User: A helical phenylalanine flanked by acidic residues marks this site on a bacterial addiction module antidote protein. How do substitutions in a 77-residue minibinder affect the interface around it?

Target: MNSGTSRPHDEAVVEMLKADPEFANEYLAVALEQADQPGGQQALLAALRHIAEAQGMSAVAERAGMPRESLYRALSPRGNPTLKTWLAVLNATGLHLSVVRPH

Starting binder: MLSFEELLERLDNGEGFEEALEEFIEQMKERLDGAPDGEAKKKRLEKLKKSAPEANTEQDKQEVIVFFKALYRRFTR

This is the structural model for those sequences.
């Protein structure tokens, strides 16, 4: 098997994102809120990876202006994308950051 | 019976992770009784429940926690 093959959890998440694309908004928002927790940065990368996979990695890479392999690597569990790369991928998936204050 | 907020707290604590996740999913399925597309959504939740034993690192568990917190918010809107 290719090392890029998803775990069953990843496949289930991607399936849910395909069935309910607006769930992506909530998923990324929670990942951002939890980013300072143990494993939080990796969970944030995983959330964006799942959103990109639901839309199609090749299509997202094309829209983000990068090779598919570069996108995969940037969003992998060991990835550390630059802010520029992260924002490009986010924009390519149709999402934008906004800042809200919690209570 | 624990509230969703209490189950989320148990998931965050990590102790009894699989048991808390199963209870969380069962309560979400009860909310889907009679709902439009409820049976399809229950099937997706069962698939997610089967993935829980694969959460064996702190990073894996955090991914699951984030996803289920997002589901809670999505289902309660």
């Amino acid at each position: 098997m290719n090392s890029g093959t998803s775990r069953p959890h990843d496949e289930a998440v991607v399936e849910m994102l395909k069935a309910d694309p607006e769930f992506a908004n909530e998923y990324l928002a929670v990942a951002l809120e939890q980013a300072d927790q143990p494993g939080g940065q990796q969970a944030l990368l995983a959330a964006l990876r799942h959103i990109a996979e639901a839309q199609g990695m090749s299509a997202v890479a094309e829209r983000a202006g990068m090779p598919r392999e570069s996108l995969y690597r940037a969003l992998s569990p060991r990835g550390n994308p630059t802010l520029k790369t992260w924002l490009a991928v986010l924009n390519a998936t149709g999402l934008h950051l906004s800042v809200v204050r919690p209570h | 019976m624990l509230s969703f907020e209490e189950l989320l707290e148990r998931l965050d604590n990590g102790e009894g992770f699989e048991e808390a996740l199963e209870e969380f999913i069962e309560q979400m399925k009860e909310r889907l009784d009679g709902a439009p597309d409820g049976e399809a959504k229950k099937k997706r939740l069962e698939k997610l429940k089967k993935s829980a034993p694969e959460a064996n690192t702190e990073q894996d568990k955090q991914e699951v926690i984030v996803f289920f917190k997002a589901l809670y918010r999505r289902f309660t809107r």

Expert: That residue is the target's Phe23, which faces the binder's fourth helix. Every structure here is computed, and each effect reflects a model's rating of the interface rather than a measurement. Each step modifies the running best and is compared with it.

User: The first step is L71A. Binder Leu71 rests against target Met16 and Phe23. What happens?

Expert: It is predicted to be neutral, so the starting design stays. Ala71 only grazes Phe23, suggesting that leucine's full bulk is dispensable.

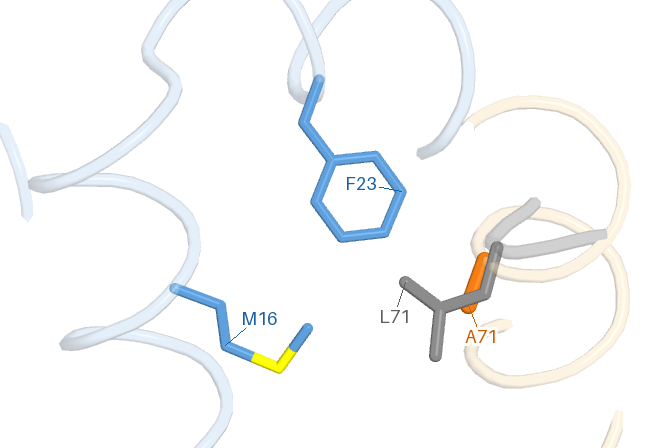
L71A beside target Met16 and Phe23, with the old side chain gray, the new one orange and target residues blue. These views use one predicted model apiece and draw its polar contacts as dashes; only those that persist from model to model count as bonds in the text.

User: What about K47H, A70Y and R74N? Lys47 and Arg74 form salt bridges with target Glu15 and Asp20, and Ala70 sits against Phe23, Glu26, Tyr27 and Val30.

Expert: The trio scores below the running best. Both salt bridges disappear, and Tyr70 loses Val30. Lost charge pairing or a bulky ring could be responsible.

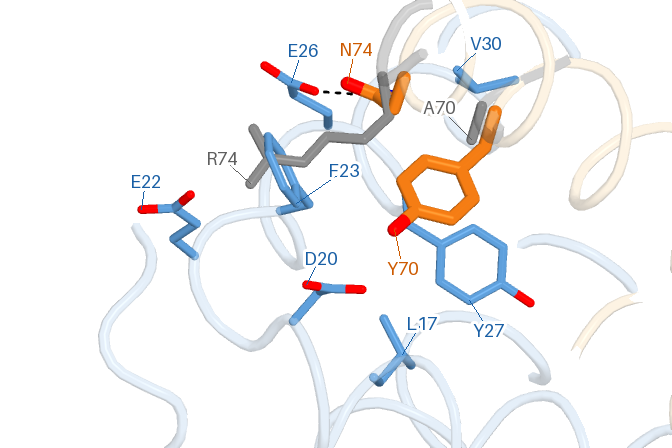
A70Y and R74N near target Asp20, Phe23, Glu26, Tyr27 and Val30.

User: And R44S with L71V? Both old residues touch target Met16, and Leu71 also meets Phe23.

Expert: The pair is predicted to be beneficial and is carried forward. Val71 preserves both hydrophobic contacts, while Ser44 has no consistent partner. Smaller side chains may let the helices settle closer, though neither substitution is isolated.

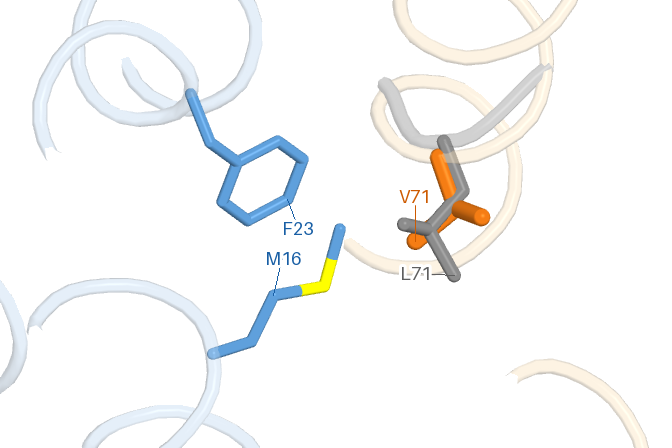
L71V beside target Met16 and Phe23.

User: Next come E22Y and Q62K. Binder Glu22 has no regular target contact, and Gln62 lies against target Gly39 and Ala43.

Expert: They score level with the running best and are not kept. Tyr22 stays off the interface. Lys62 hydrogen-bonds to target Gln34 and Gln37, but binder contacts with His9 lapse, perhaps cancelling any gain.

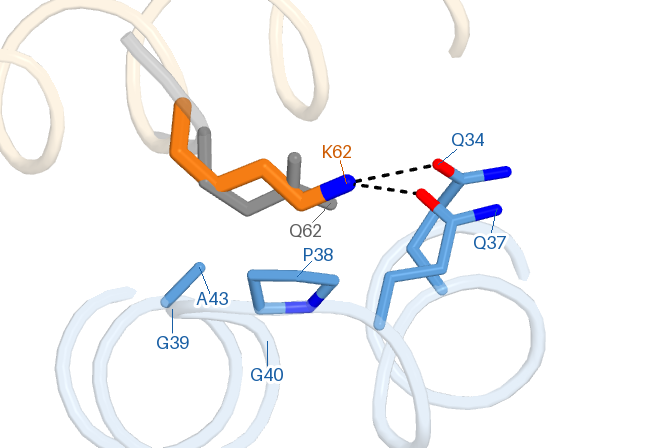
Q62K near target Gln34, Gln37, Gly39 and Ala43.

User: How do V66F and R74L fare? Val66 nestles among target Tyr27, Val30, Ala31 and Gln34, while Arg74 now pairs with Asp20 and Glu22.

Expert: They are predicted to destabilize the complex greatly. Phe66 leaves Tyr27, Val30 and Ala31 for Gln34 and Ala43, as though too large for the hollow. Leu74 touches Phe23 and Glu26 but cannot form salt bridges.

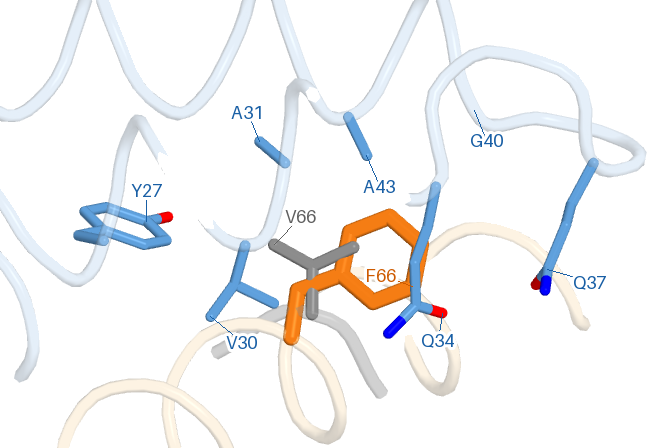
V66F among target Tyr27, Val30, Ala31, Gln34 and Ala43.

User: What does L48I do? Leu48 just brushes target Ala12 and Met16.

Expert: It is predicted to be deleterious. Ile48 contacts His9 and Ala12, but binder Ser51 loses its backbone hydrogen bond to His9, and Pro53 loses touch with that histidine. Isoleucine's branching near the backbone may disturb the following loop.

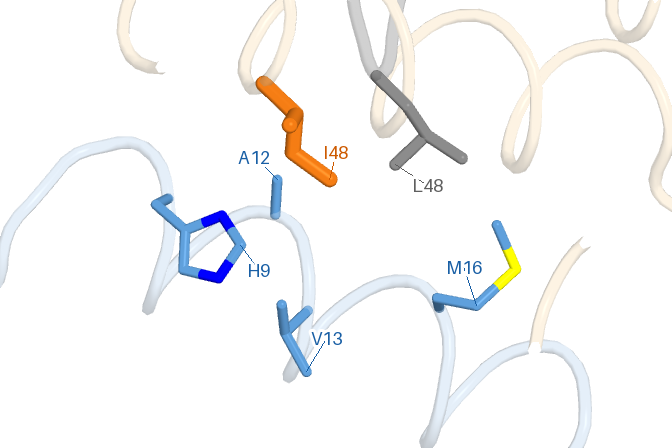
L48I near target His9, Ala12, Val13 and Met16.

User: Consider E63T, R73L and R74K. Glu63 pairs with target Arg7, Arg73 with Glu33, and Arg74 with Asp20 and Glu22.

Expert: This combination scores below the running best. Thr63 makes only glancing contacts, Leu73 touches Glu26, and Lys74 retains Phe23. All those salt bridges vanish, which probably explains the decline.

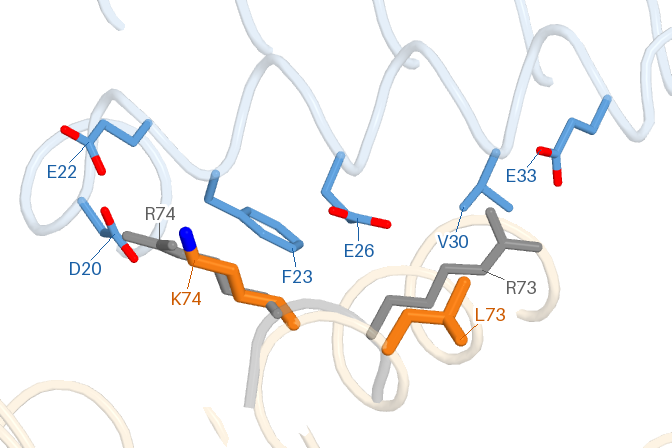
R74K and R73L near target Asp20, Glu22, Phe23, Glu26 and Glu33.

User: What about R74Y alone? Besides its salt bridges, Arg74 lies across target Phe23 and Glu26.

Expert: The predicted effect is neutral, and arginine stays. Tyr74 hydrogen-bonds to Asp20 and covers Glu22, Phe23 and Glu26, which may compensate for the missing charge.

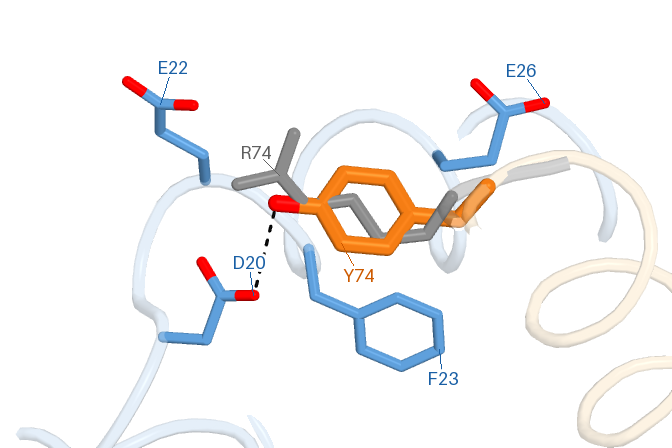
R74Y beside target Asp20, Glu22, Phe23 and Glu26.

User: And R74K alone, replacing the same arginine between target Asp20, Glu22, Phe23 and Glu26?

Expert: Lysine is predicted to destabilize the complex. It keeps the Asp20 salt bridge and Phe23 contact but loses Glu22 and Glu26. Charge alone seems insufficient, and arginine's broad, flat tip probably spans this patch better.

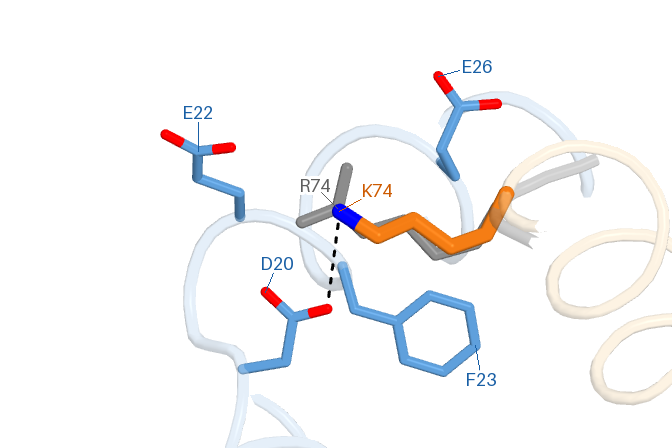
R74K beside target Asp20, Glu22, Phe23 and Glu26.

User: Now E63H with R74N. Glu63 pairs with target Arg7 and touches Ala43 and Ala46, and Arg74 pairs with Asp20 and Glu22.

Expert: The result scores far below the running best. His63 keeps the alanine contacts and Asn74 keeps Phe23, but neither forms a salt bridge. Losing charge pairs at both ends of the helix is the likely cost.

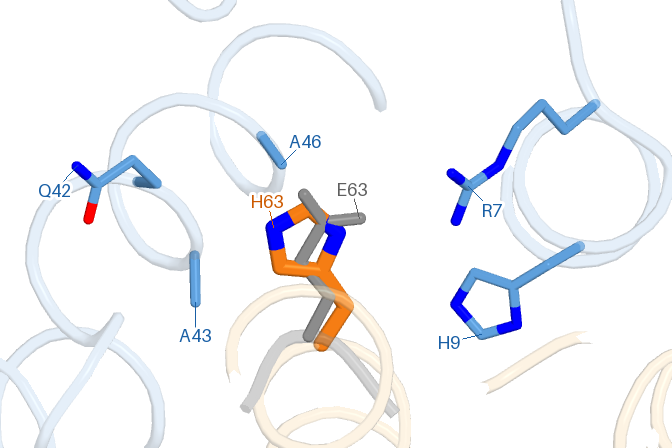
E63H near target Arg7, His9, Ala43 and Ala46.

User: What follows from A52S, Q62I and A70G? Ala52 skims target His9, Gln62 meets Gly39 and Ala43, and Ala70 faces Phe23, Glu26, Tyr27 and Val30.

Expert: Together they are predicted to stabilize the complex, giving a new running best. Ser52 hydrogen-bonds to His9, Ile62 rests on Gly39, and Gly70 touches its neighbors only lightly. Binder Lys41 reaches Asp20, and Ser44 and Leu45 reach Met16. The third helix may sit more snugly, but the credit cannot be divided.

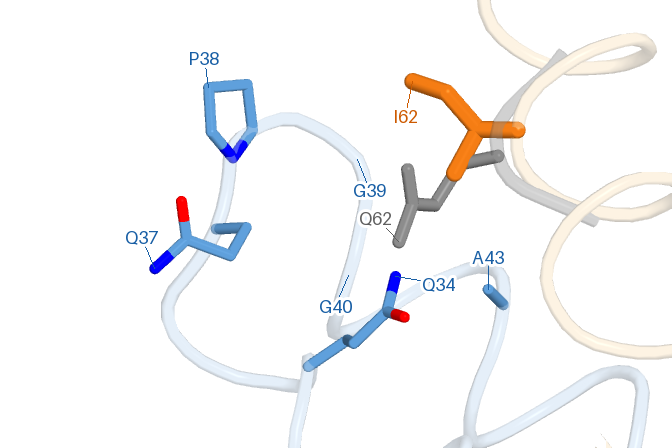
Q62I near target Gln34, Pro38, Gly39 and Ala43.

User: What does R74Y do in this design, where Arg74 pairs with target Asp20 and touches Phe23 and Glu26?

Expert: Here it is predicted to be deleterious. Tyr74 makes the same contacts as before, but the binder's Lys41, Leu45 and Leu48 lose Asp20, Met16 and His9, respectively. Tolerance for tyrosine apparently depends on the surrounding sequence.

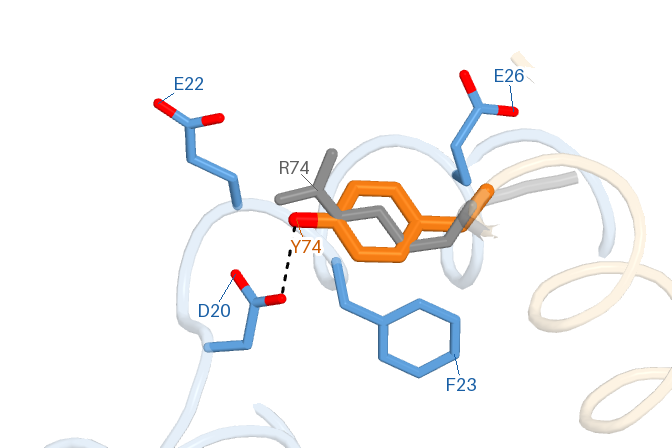
R74Y with target Asp20, Glu22, Phe23 and Glu26.

User: Take L48R, F67A and R74S. Leu48 touches target His9 and Ala12, Phe67 sits among Val13, Met16, Phe23 and Tyr27, and Arg74 pairs with Asp20.

Expert: A large destabilization is predicted. Ala67 retains only Tyr27, Arg48 hardly reaches His9, and Ser74 has no salt bridge. Emptying the hydrophobic center is a plausible cause, although the other substitutions may contribute.

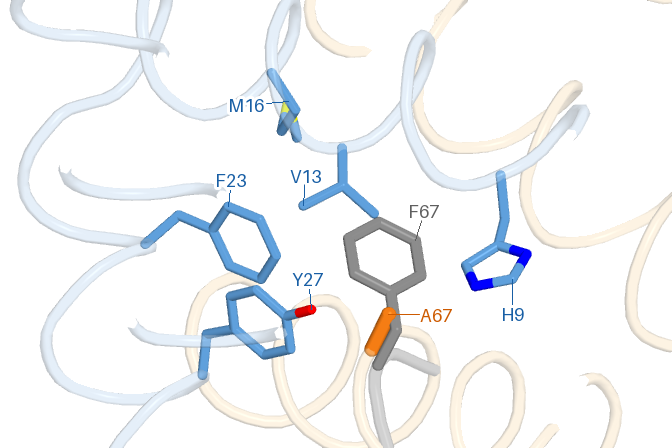
F67A among target His9, Val13, Met16, Phe23 and Tyr27.

User: And R73K? Arg73 lies along target Glu26 and Val30 and pairs with Glu33.

Expert: It scores below the running best. Lys73 keeps all those partners, so its own contacts do not explain the drop. Elsewhere, binder Val66 loses Tyr27 and Ser51 loses some contact with His9.

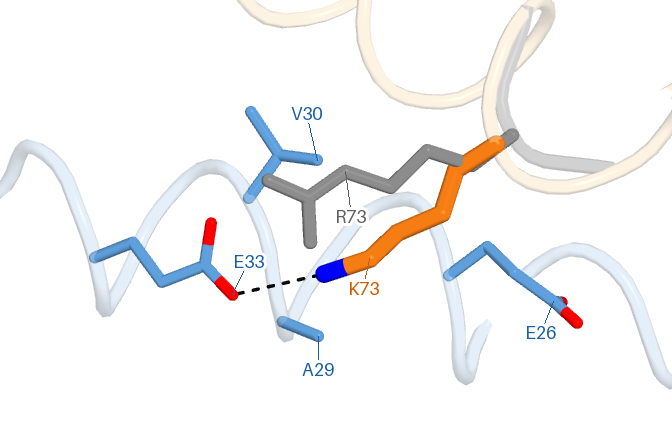
R73K near target Glu26, Val30 and Glu33.

User: How about S52M with I62A? Ser52 hydrogen-bonds to target His9, and Ile62 covers Gly39.

Expert: The pair is predicted to be deleterious. Ala62 still meets Gly39, but Met52 finds no lasting partner, and the third helix loses contacts with Met16 and Asp20. The missing hydrogen bond or the smaller side chain at 62 could matter.

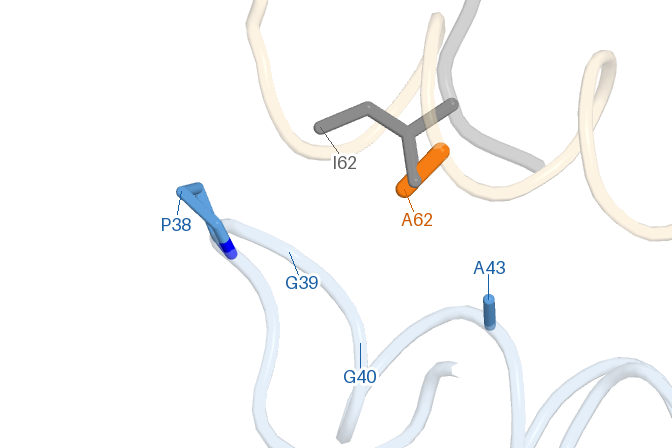
I62A near target Pro38, Gly39, Gly40 and Ala43.

User: What of N56L? Asn56 sits in a binder loop without any persistent target contact.

Expert: It scores above the running best and is carried forward. Leu56 has no persistent contact either, so the effect is presumably indirect. Binder Lys41 gains Met16 and a salt bridge to Asp20, and Ser44 hydrogen-bonds to the Ala12 backbone, while Ser51 and Ser52 release His9. The altered loop may reposition the third helix.

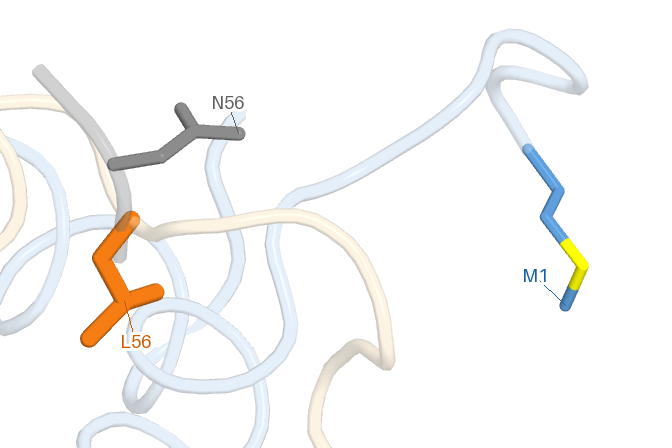
N56L with target Met1.

User: Then V64A with R74Y? Val64 touches target His9, and Arg74 pairs with Asp20 and Glu22.

Expert: They are predicted to be strongly deleterious. Ala64 scarcely reaches His9, Tyr74 trades the salt bridges for a hydrogen bond to Asp20, and binder Ser44 loses its bond to Ala12. Tyrosine alone is milder in earlier designs, so Val64 may matter, though the background differs.

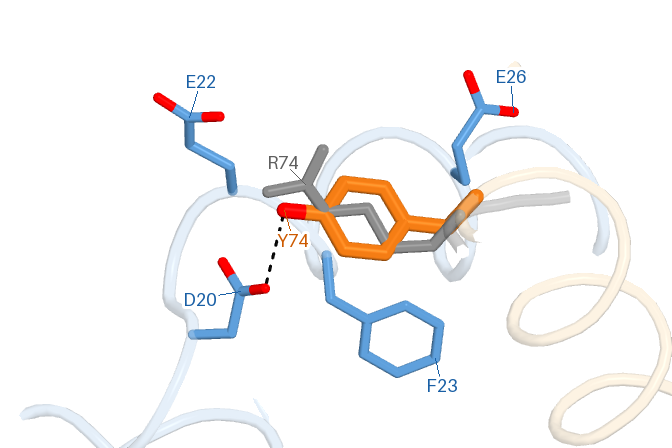
R74Y near target Asp20, Glu22, Phe23 and Glu26.

User: And S44H with R73D? Ser44 bonds to the target's Ala12 backbone and touches Glu15 and Met16, while Arg73 pairs with Glu33.

Expert: This variant falls far below the running best in score. His44 retains only Met16, and Asp73 only Glu26. Aspartate probably repels the acidic surface, while histidine may crowd a close approach between helices.

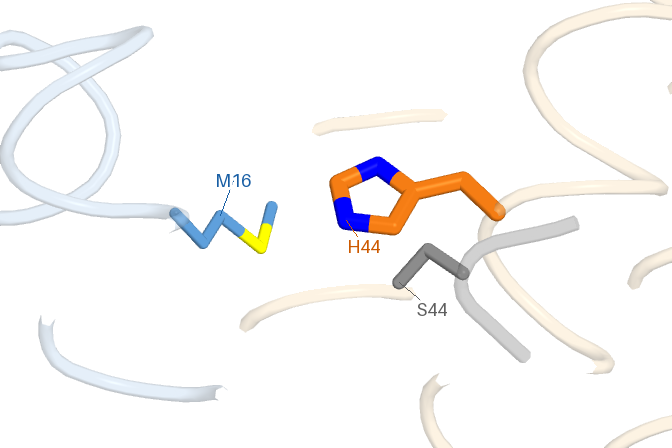
S44H beside target Met16, with the old binder laid onto the new pose.

User: Which design is best overall, and what does this target want?

Expert: The best carries R44S, A52S, N56L, Q62I, A70G and L71V. It scores far above the start, with a confidently predicted interface.

Final binder: MLSFEELLERLDNGEGFEEALEEFIEQMKERLDGAPDGEAKKKSLEKLKKSSPEALTEQDKIEVIVFFKGVYRRFTR

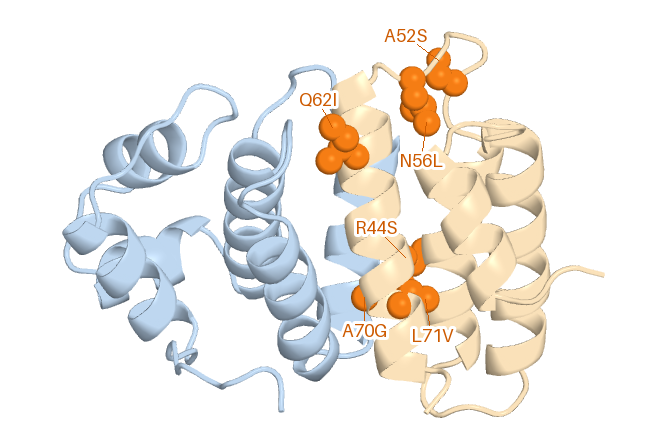
The whole final complex, with the target pale blue, the binder pale orange and side chains that differ from the start as orange spheres.

The predictions favor a hydrophobic center bordered by charge pairs. Binder Phe67 sits against target Ala12, Val13, Met16 and Phe23, and compact Val66 fits against Tyr27, Val30 and Ala31. Around them, binder Glu63 pairs with target Arg7, Arg73 with Glu33, Arg74 with Asp20 and Glu22, Arg77 with Glu26, and Lys41 with Asp20. Single substitutions support arginine over lysine at 73 and 74, leucine over isoleucine at 48, and leucine over asparagine at 56. Small residues at 44, 70 and 71 also appear suitable, though their gains come only in combinations.

The predictions disfavor removing those salt bridges or placing acid at 73, and tyrosine at 74 is neutral at best. Bulky rings at 44, 66 or 70 and alanine at 64 or 67 are also worth avoiding, with the caution that each is seen only alongside other substitutions.